# Mutations in a minibinder against a Gp37 family protein

The target is a Gp37 family protein from *Pasteurella multocida*.

Target sequence: MSATLPILNAFKDRLKTRFAEWDVQLMPENIESYFLAHPNGGILISYAGSTFGEPRSTAEITQTRKVHIVLTVLSRDLHNDHGALQLLDDLRLDVTGFVPPSCTKCWLVEEQFDEQQSGVWIYQLVIATQTIQIQQTQGVSTKPQLRNIIVQRTD

Starting binder: DERILRALRRLYRRAKRAYRAFKRRARERGDTSEEAARRSRGFVRLMQRIQAYMIVYRNQSPDDVDVEAAEAEIRRLERRLRRLTQ

Predicted starting complex, target first:
């Protein structure tokens, strides 16, 4: 079970709400099927890896996990008075301090503004957040796990 | 037009293979350094930038394609990939 996908979906859900005039998606698995039809452009969300801190426990291995997210923005306009430039400012402000599930507040790591290509501006923003990686102790049981039973009984 | 997209697809596959190889080697060495993390992010950014250019050129009218500019950008992306794999 991915612990990373909930973080990506939290970015997607937040940005869809805050930037409803943009096509907000996770980076498509098949980019060939993606078509930038939206008049403003798109915001594509990707996982860019993690770094792990030193183990912190003698009884149960616990490490901090710094998660990196890349936002790739495709913008049709940059030069609108309060359009693309204001939107980029709003994007940086919106993600700063956002709290994904089981994570700390997000912060900005780096950004790159690419040259315009054929009327589309490409902008990349790298965001970090922190969570905890904890040793899984379920390896002791080779029996059917109670988690499956508990899920059925929590209806 | 179709030539530009084919070149971008080839470059994307090269970058993806290089990224997978980089991750495999880093895992085998136990490399958790900041430099390894920075390089990992560089691979992801490059792969996503290549995908963004595929979107741009696929959505563009054939008459509007500046082939020289597109080829120059592809060469720029290729240089970035080489630096990441050194």
């Amino acid at each position: 079970m991915s612990a990373t996908l909930p973080i990506l979906n939290a970015f997607k859900d937040r940005l869809k709400t805050r930037f409803a005039e943009w096509d907000v998606q996770l980076m498509p698995e098949n980019i060939e099927s993606y078509f930038l039809a939206h008049p403003n452009g798109g915001i594509l969300i990707s996982y860019a890896g993690s770094t792990f801190g030193e183990p912190r426990s003698t009884a149960e291995i616990t490490q901090t996990r710094k998660v990196h997210i890349v936002l790739t923005v495709l913008s049709r306009d940059l030069h609108n008075d309060h359009g693309a430039l204001q939107l980029l400012d709003d994007l940086r402000l919106d993600v700063t301090g956002f709290v994904p599930p089981s994570c700390t507040k997000c912060w900005l790591v780096e950004e790159q503004f690419d040259e315009q290509q054929s009327g589309v501006w490409i902008y990349q923003l790298v965001i970090a957040t922190q969570t905890i990686q904890i040793q899984q102790t379920q390896g002791v049981s080779t029996k059917p796990q109670l988690r499956n039973i508990i899920v059925q009984r929590t209806d | 037009d179709e030539r530009i997209l084919r070149a971008l697809r080839r470059l994307y596959r090269r970058a993806k293979r290089a990224y997978r190889a980089f991750k495999r080697r880093a895992r085998e060495r136990g490399d958790t350094s900041e430099e390894a993390a920075r390089r990992s992010r560089g691979f992801v950014r490059l792969m996503q930038r290549i995908q963004a250019y595929m979107i741009v050129y696929r959505n563009q009218s054939p008459d509007d394609v500046d082939v020289e500019a597109a080829e120059a950008e592809i060469r720029r992306l290729e240089r970035r990939l080489r630096r990441l794999t050194q």

All structures and binding effects described here are computed predictions, not measurements.

## Step 1: R58Q

In the starting binder, our first reference, R58 on helix 2 rests against target E32 and hydrogen-bonds to the target backbone at I31 and Y34. The computed result for R58Q is essentially unaltered binding. Glutamine keeps both backbone bonds, which suggests the charge is dispensable. The reference stays.

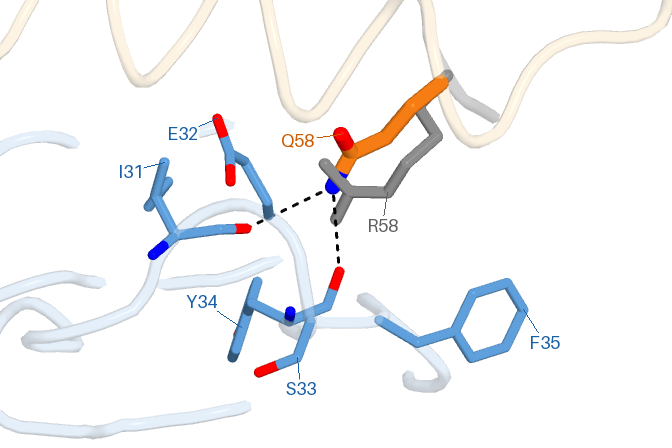
R58Q beside target I31, E32 and Y34, with the old side chain gray, the new one orange and target residues blue. The close-ups each come from a single predicted structure, whose polar contacts are dashed; the text goes by what most predictions agree on, which may be fewer bonds.

## Step 2: Q60A

Binder Q60, in the loop after helix 2, lies against target S118. With Q60A, the complex is predicted to form about as readily. Alanine only grazes S118, but binder D64 gains a backbone hydrogen bond to that serine, perhaps compensating. The mutation is not kept.

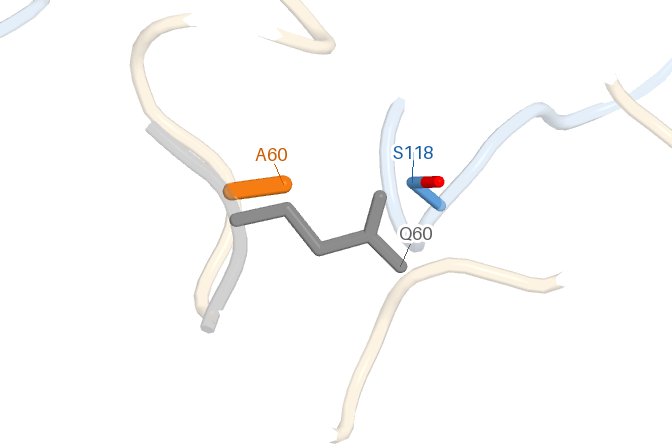
Q60A beside target S118.

## Step 3: R49L

Binder R49 on helix 2 touches target Q112, forms a salt bridge with D114 and hydrogen-bonds to Q124. Introduced here, R49L is a predicted improvement for binding.

Leucine sits against target D114 and I122. Binder Y53 now hydrogen-bonds to D114, and both it and binder V56 reach target Q116. Leucine plausibly adds nonpolar contact while freeing the aspartate for another partner. This variant becomes the reference.

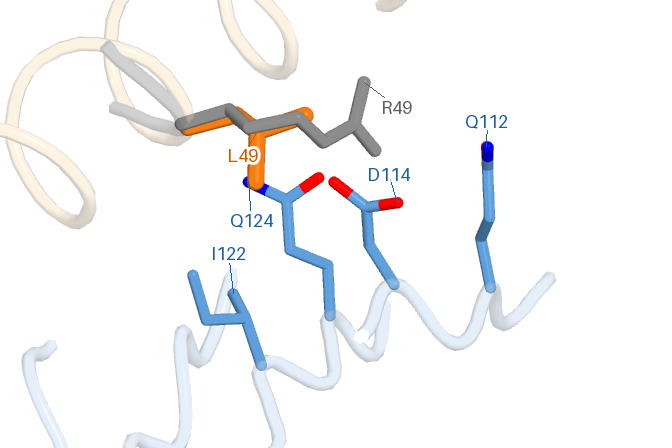
R49L among target Q112, D114, I122 and Q124.

## Step 4: S40E and Q48A

On binder helix 2, S40 has no lasting target contact, while Q48 meets target M27, S46 and V70 and hydrogen-bonds to S46. The prediction for this pair reads as a large gain in affinity.

E40 brushes target A48 and G49, and the binder's new alanine lightly touches target M27, S46, T72 and Q124. Burying a polar side chain costs it its water, so a small alanine may let the helix settle more cheaply, though neither mutation is tested alone. Both enter the reference.

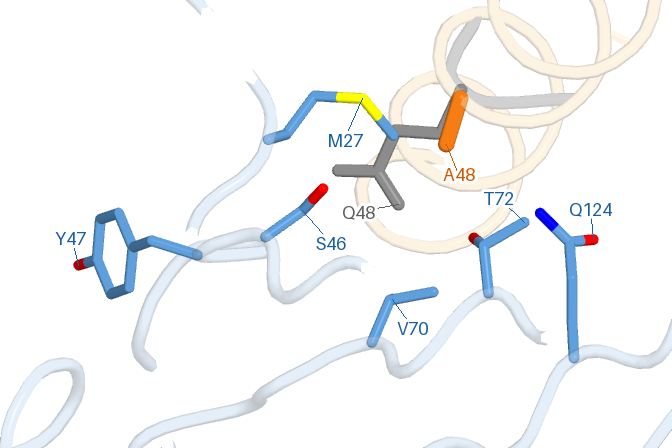
Q48A among target M27, S46, V70, T72 and Q124.

## Step 5: Q60L

In the new reference, binder Q60 hydrogen-bonds to target S118. Computed binding for Q60L is about unchanged. Leucine keeps contact with S118 without the bond, suggesting that this bond is worth little. Q60 stays.

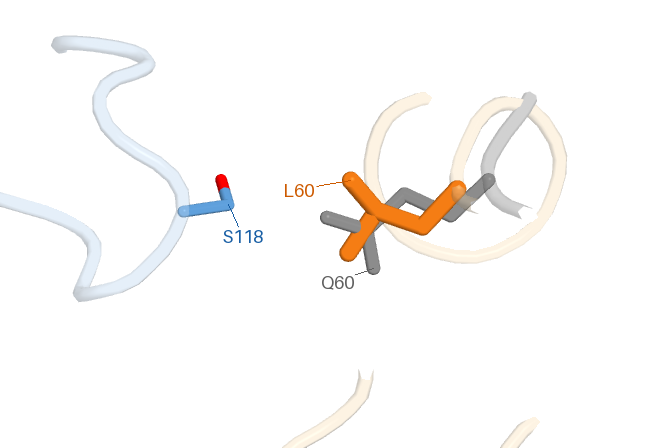
Q60L beside target S118.

## Step 6: R58M and Q60A

Binder R58 now touches target E32 and bonds to its backbone, while Q60 bonds to target S118. If the binder takes both mutations, the complex is expected to form about as readily. Methionine still leans on E32 and alanine skims S118, so neither hydrogen bond appears essential. The reference stands.

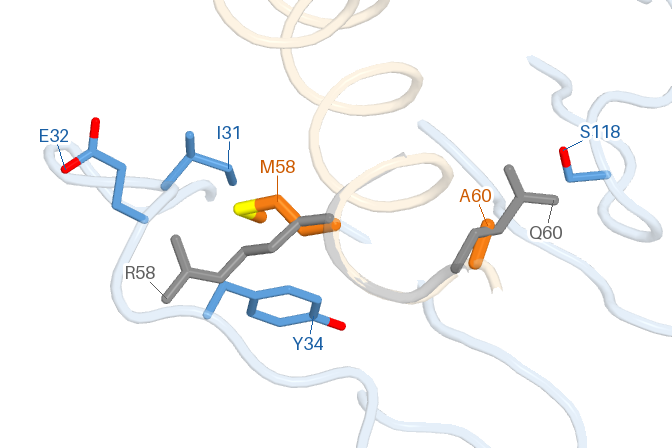
R58M and Q60A with target I31, E32, Y34 and S118.

## Step 7: Q51R

Binder Q51 on helix 2 lies against target M27 and I31. In this binder, Q51R is modelled as neutral for binding. Arginine touches the same two residues, probably because its aliphatic stem serves as well as glutamine's. It is not carried forward.

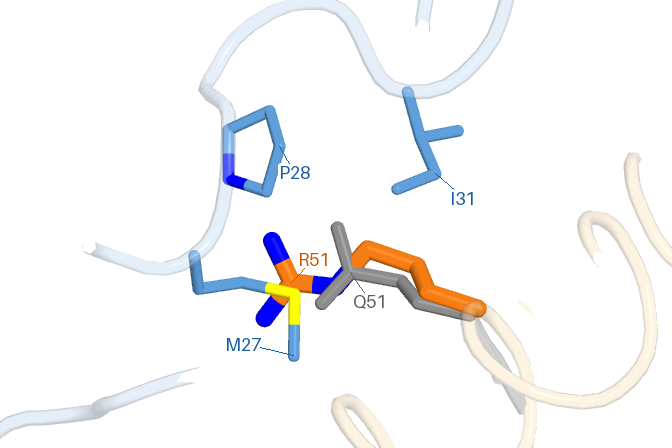
Q51R near target M27, P28 and I31.

## Step 8: A48W and N59F

Binder A48 lightly contacts target M27, S46, T72 and Q124, and N59, at the end of helix 2, meets target F35. The predicted effect of the pair is a large loss in affinity.

W48 presses against M27 and hydrogen-bonds to S46, and F59 keeps the F35 contact. Nearby, however, binder Q51 loses target M27, A52 loses target L74, and Y53 loses its bond to target D114. Bulky tryptophan may wedge the helix away, although F59 could share the blame. Both are dropped.

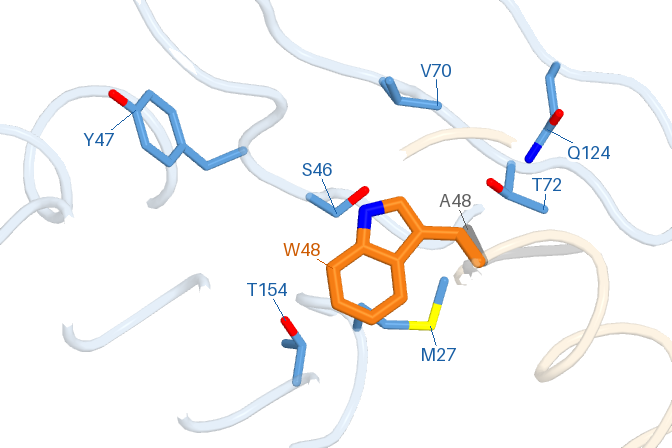
A48W among target M27, S46, V70, T72 and Q124.

## Step 9: E34W

Binder E34, early in helix 2, forms a salt bridge with target K66. E34W is computed to leave binding much as it is. Tryptophan finds no stable partner, and binder R41 loses its hydrogen bond to target H68. The bridge may add little because water competes for peripheral charges. E34 stays.

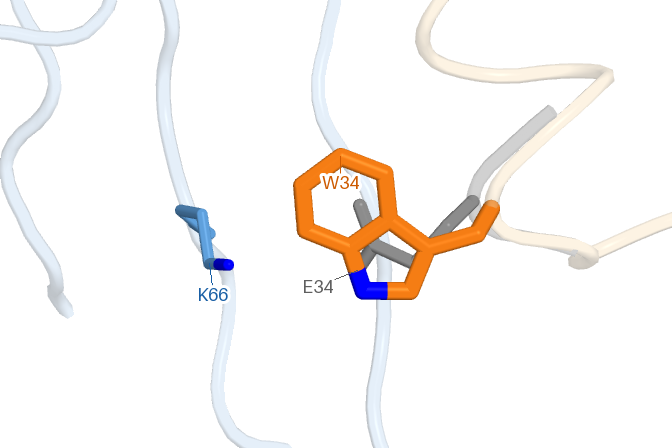
E34W near target K66.

## Step 10: L49Y and A69D

Binder L49 contacts target D114 and I122, while A69 on helix 3 just reaches target Q117. With both mutations, the modelled complex forms about as readily. Tyrosine keeps leucine's partners and aspartate meets Q117 more fully, but binder Y53 loses its bond to D114. Gains and losses may cancel, and neither mutation is kept.

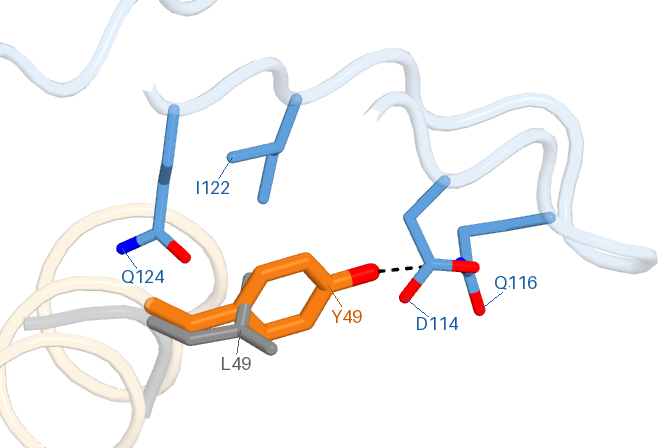
L49Y among target D114, Q116, I122 and Q124.

## Step 11: R9H and A37H

Binder R9 on helix 1 forms a salt bridge with target E32, and A37 on helix 2 grazes target T51. Introduced together, these mutations are a predicted setback for binding.

H9 touches E32 without the bridge, H37 sits against T51, and binder R41 loses its bond to target H68. Either the missing charge pair or the added bulk at position 37 could be responsible. The reference is unchanged.

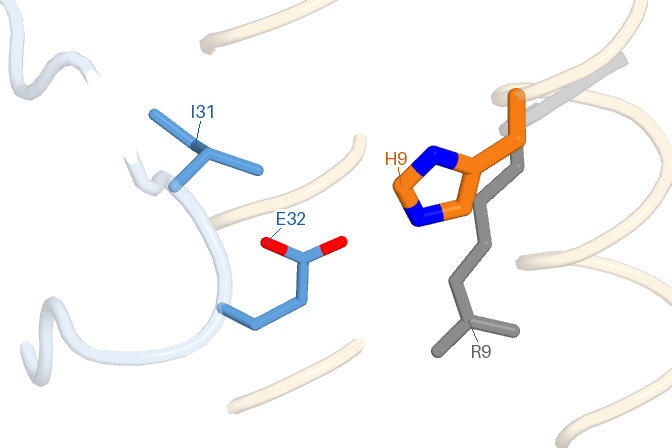
R9H beside target I31 and E32.

## Step 12: R41Q and Y53F

On helix 2, binder R41 hydrogen-bonds to target H68 and pairs with the charge of E110. Binder Y53 bonds to target D114 and the E115 backbone, and touches Q116 and I122. The expected result of this pair is a loss in affinity.

Q41 keeps the H68 bond but loses the salt bridge. F53 contacts target Q117 and I122 but, lacking a hydroxyl, makes neither of tyrosine's bonds. These polar losses likely matter, though their shares cannot be separated. Neither mutation is kept.

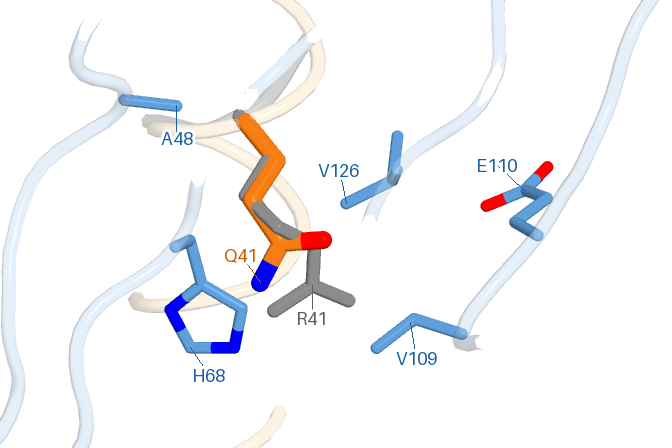
R41Q near target H68, E110 and V126.

## Step 13: A52S

Binder A52 on helix 2 nestles against target L74 and I122. Computation gives A52S about the same binding. Serine holds both contacts, probably because it is small enough for the same space. Alanine stays.

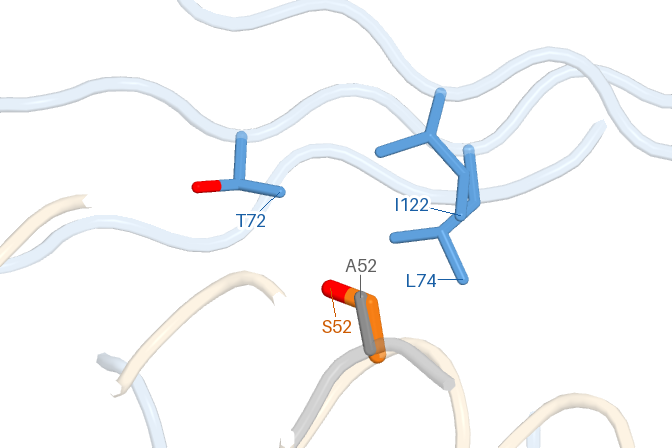
A52S among target T72, L74 and I122.

## Step 14: Y53N and E73H

Binder Y53 bonds to target D114 and the E115 backbone, while E73 on helix 3 holds a like charge close to D114. After both mutations, the complex is predicted to form about as readily.

N53 makes only faint contacts, but H73 hydrogen-bonds to target D114 and Q117, and binder R76 moves its salt bridge from D114 to E115. Relief of repulsion and the new bonds may offset the lost tyrosine. The reference holds.

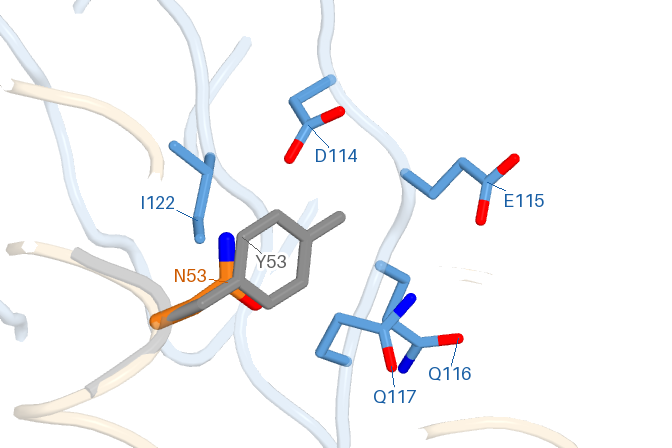
Y53N near target D114, E115, Q117 and I122.

## Step 15: E40D and Y53W

Binder E40 skims target A48 and G49, and Y53 directs its hydroxyl toward target D114 and E115. Placed in the reference, this pair is a modelled setback for binding.

D40 keeps the same light contacts. W53 still lies against target Q116 and I122 but loses tyrosine's hydrogen bonds. That loss seems the likelier cause, although aspartate is also a poorer helix former than glutamate. Both are discarded.

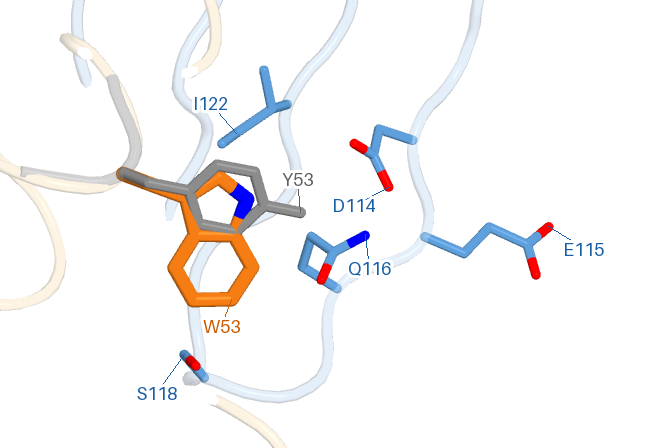
Y53W near target D114, E115, Q116 and I122.

## Step 16: Q60A and E73V

Binder Q60 bonds to target S118, and the acidic E73 sits near target D114, also acidic. The prediction here reads as a gain in affinity.

A60 scarcely reaches S118, and V73 rests on target Q117, which binder Y53 now also touches. Binder R45 gains a hydrogen bond to target Q124, and L49 trades target I122 for Q124. Since Q60A is neutral in earlier backgrounds, removing the repulsion at position 73 is the likelier explanation. Both mutations enter the reference.

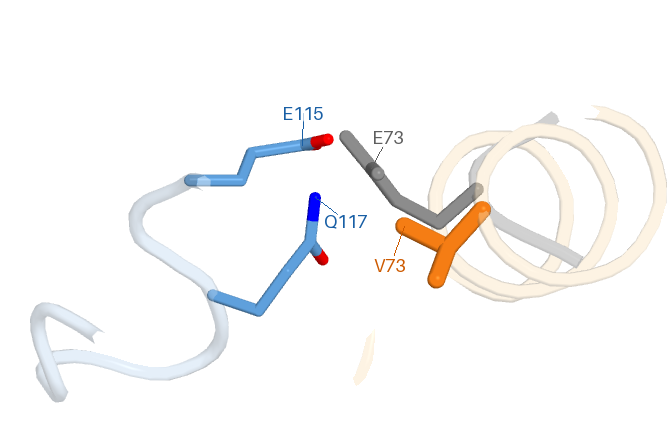
E73V beside target E115 and Q117.

## Step 17: R58V

Binder R58 touches target E32 and bonds to its backbone. Computed binding with R58V is essentially unaltered. Valine retains the contact without the bond, while binder M54 reaches E32 and N59 bonds to the backbone of target L36, possibly making up the difference. R58 stays.

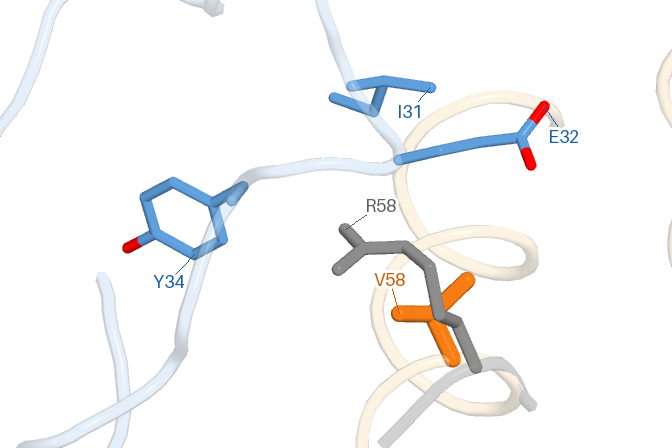
R58V near target I31, E32 and Y34.

## The best-ranked design

The reference from step 16 carries S40E, Q48A, R49L, Q60A and E73V, and its predicted binding is far better than that of the start.

Its sequence: DERILRALRRLYRRAKRAYRAFKRRARERGDTSEEAARRERGFVRLMALIQAYMIVYRNASPDDVDVEAAEAVIRRLERRLRRLTQ

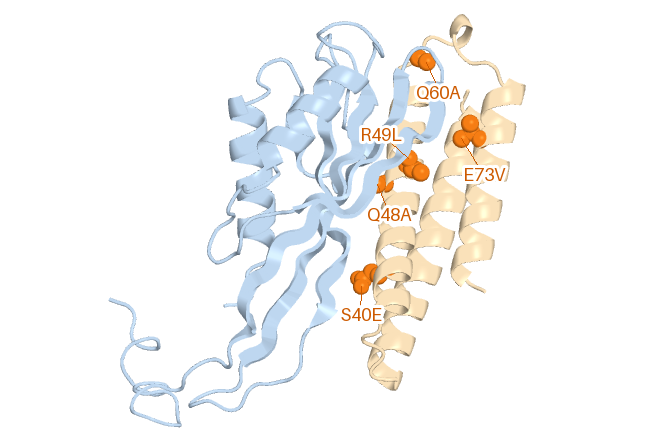
The whole final complex, with the target pale blue, the binder pale orange and side chains that differ from the start as orange spheres.

## What this target wants from a binder

In the predictions, binder helix 2 carries most of the interface. Its nonpolar V44, A52, I55 and V56 cover target A48, I122, I31, Y34, L74 and V120, while its R41 and R45 pair with target E110. From the flanking helices, binder R9 meets target E32, and R76 and R80 meet the target's acidic patch around D114.

The predictions favor a small residue at binder position 48 alongside glutamate at 40, leucine over arginine at 49, a hydrogen-bonding tyrosine at 53, and an uncharged residue at 73. Positions 34, 51, 58 and 60 tolerate the substitutions tried, and 52 accepts serine.

They argue against bulk at position 48, an acidic side chain at 73 close to target D114, removing the arginines at 9 and 41, and giving up the bonds of Y53 without compensation. These cautions rest on paired mutations, so each is an inference about the individual position.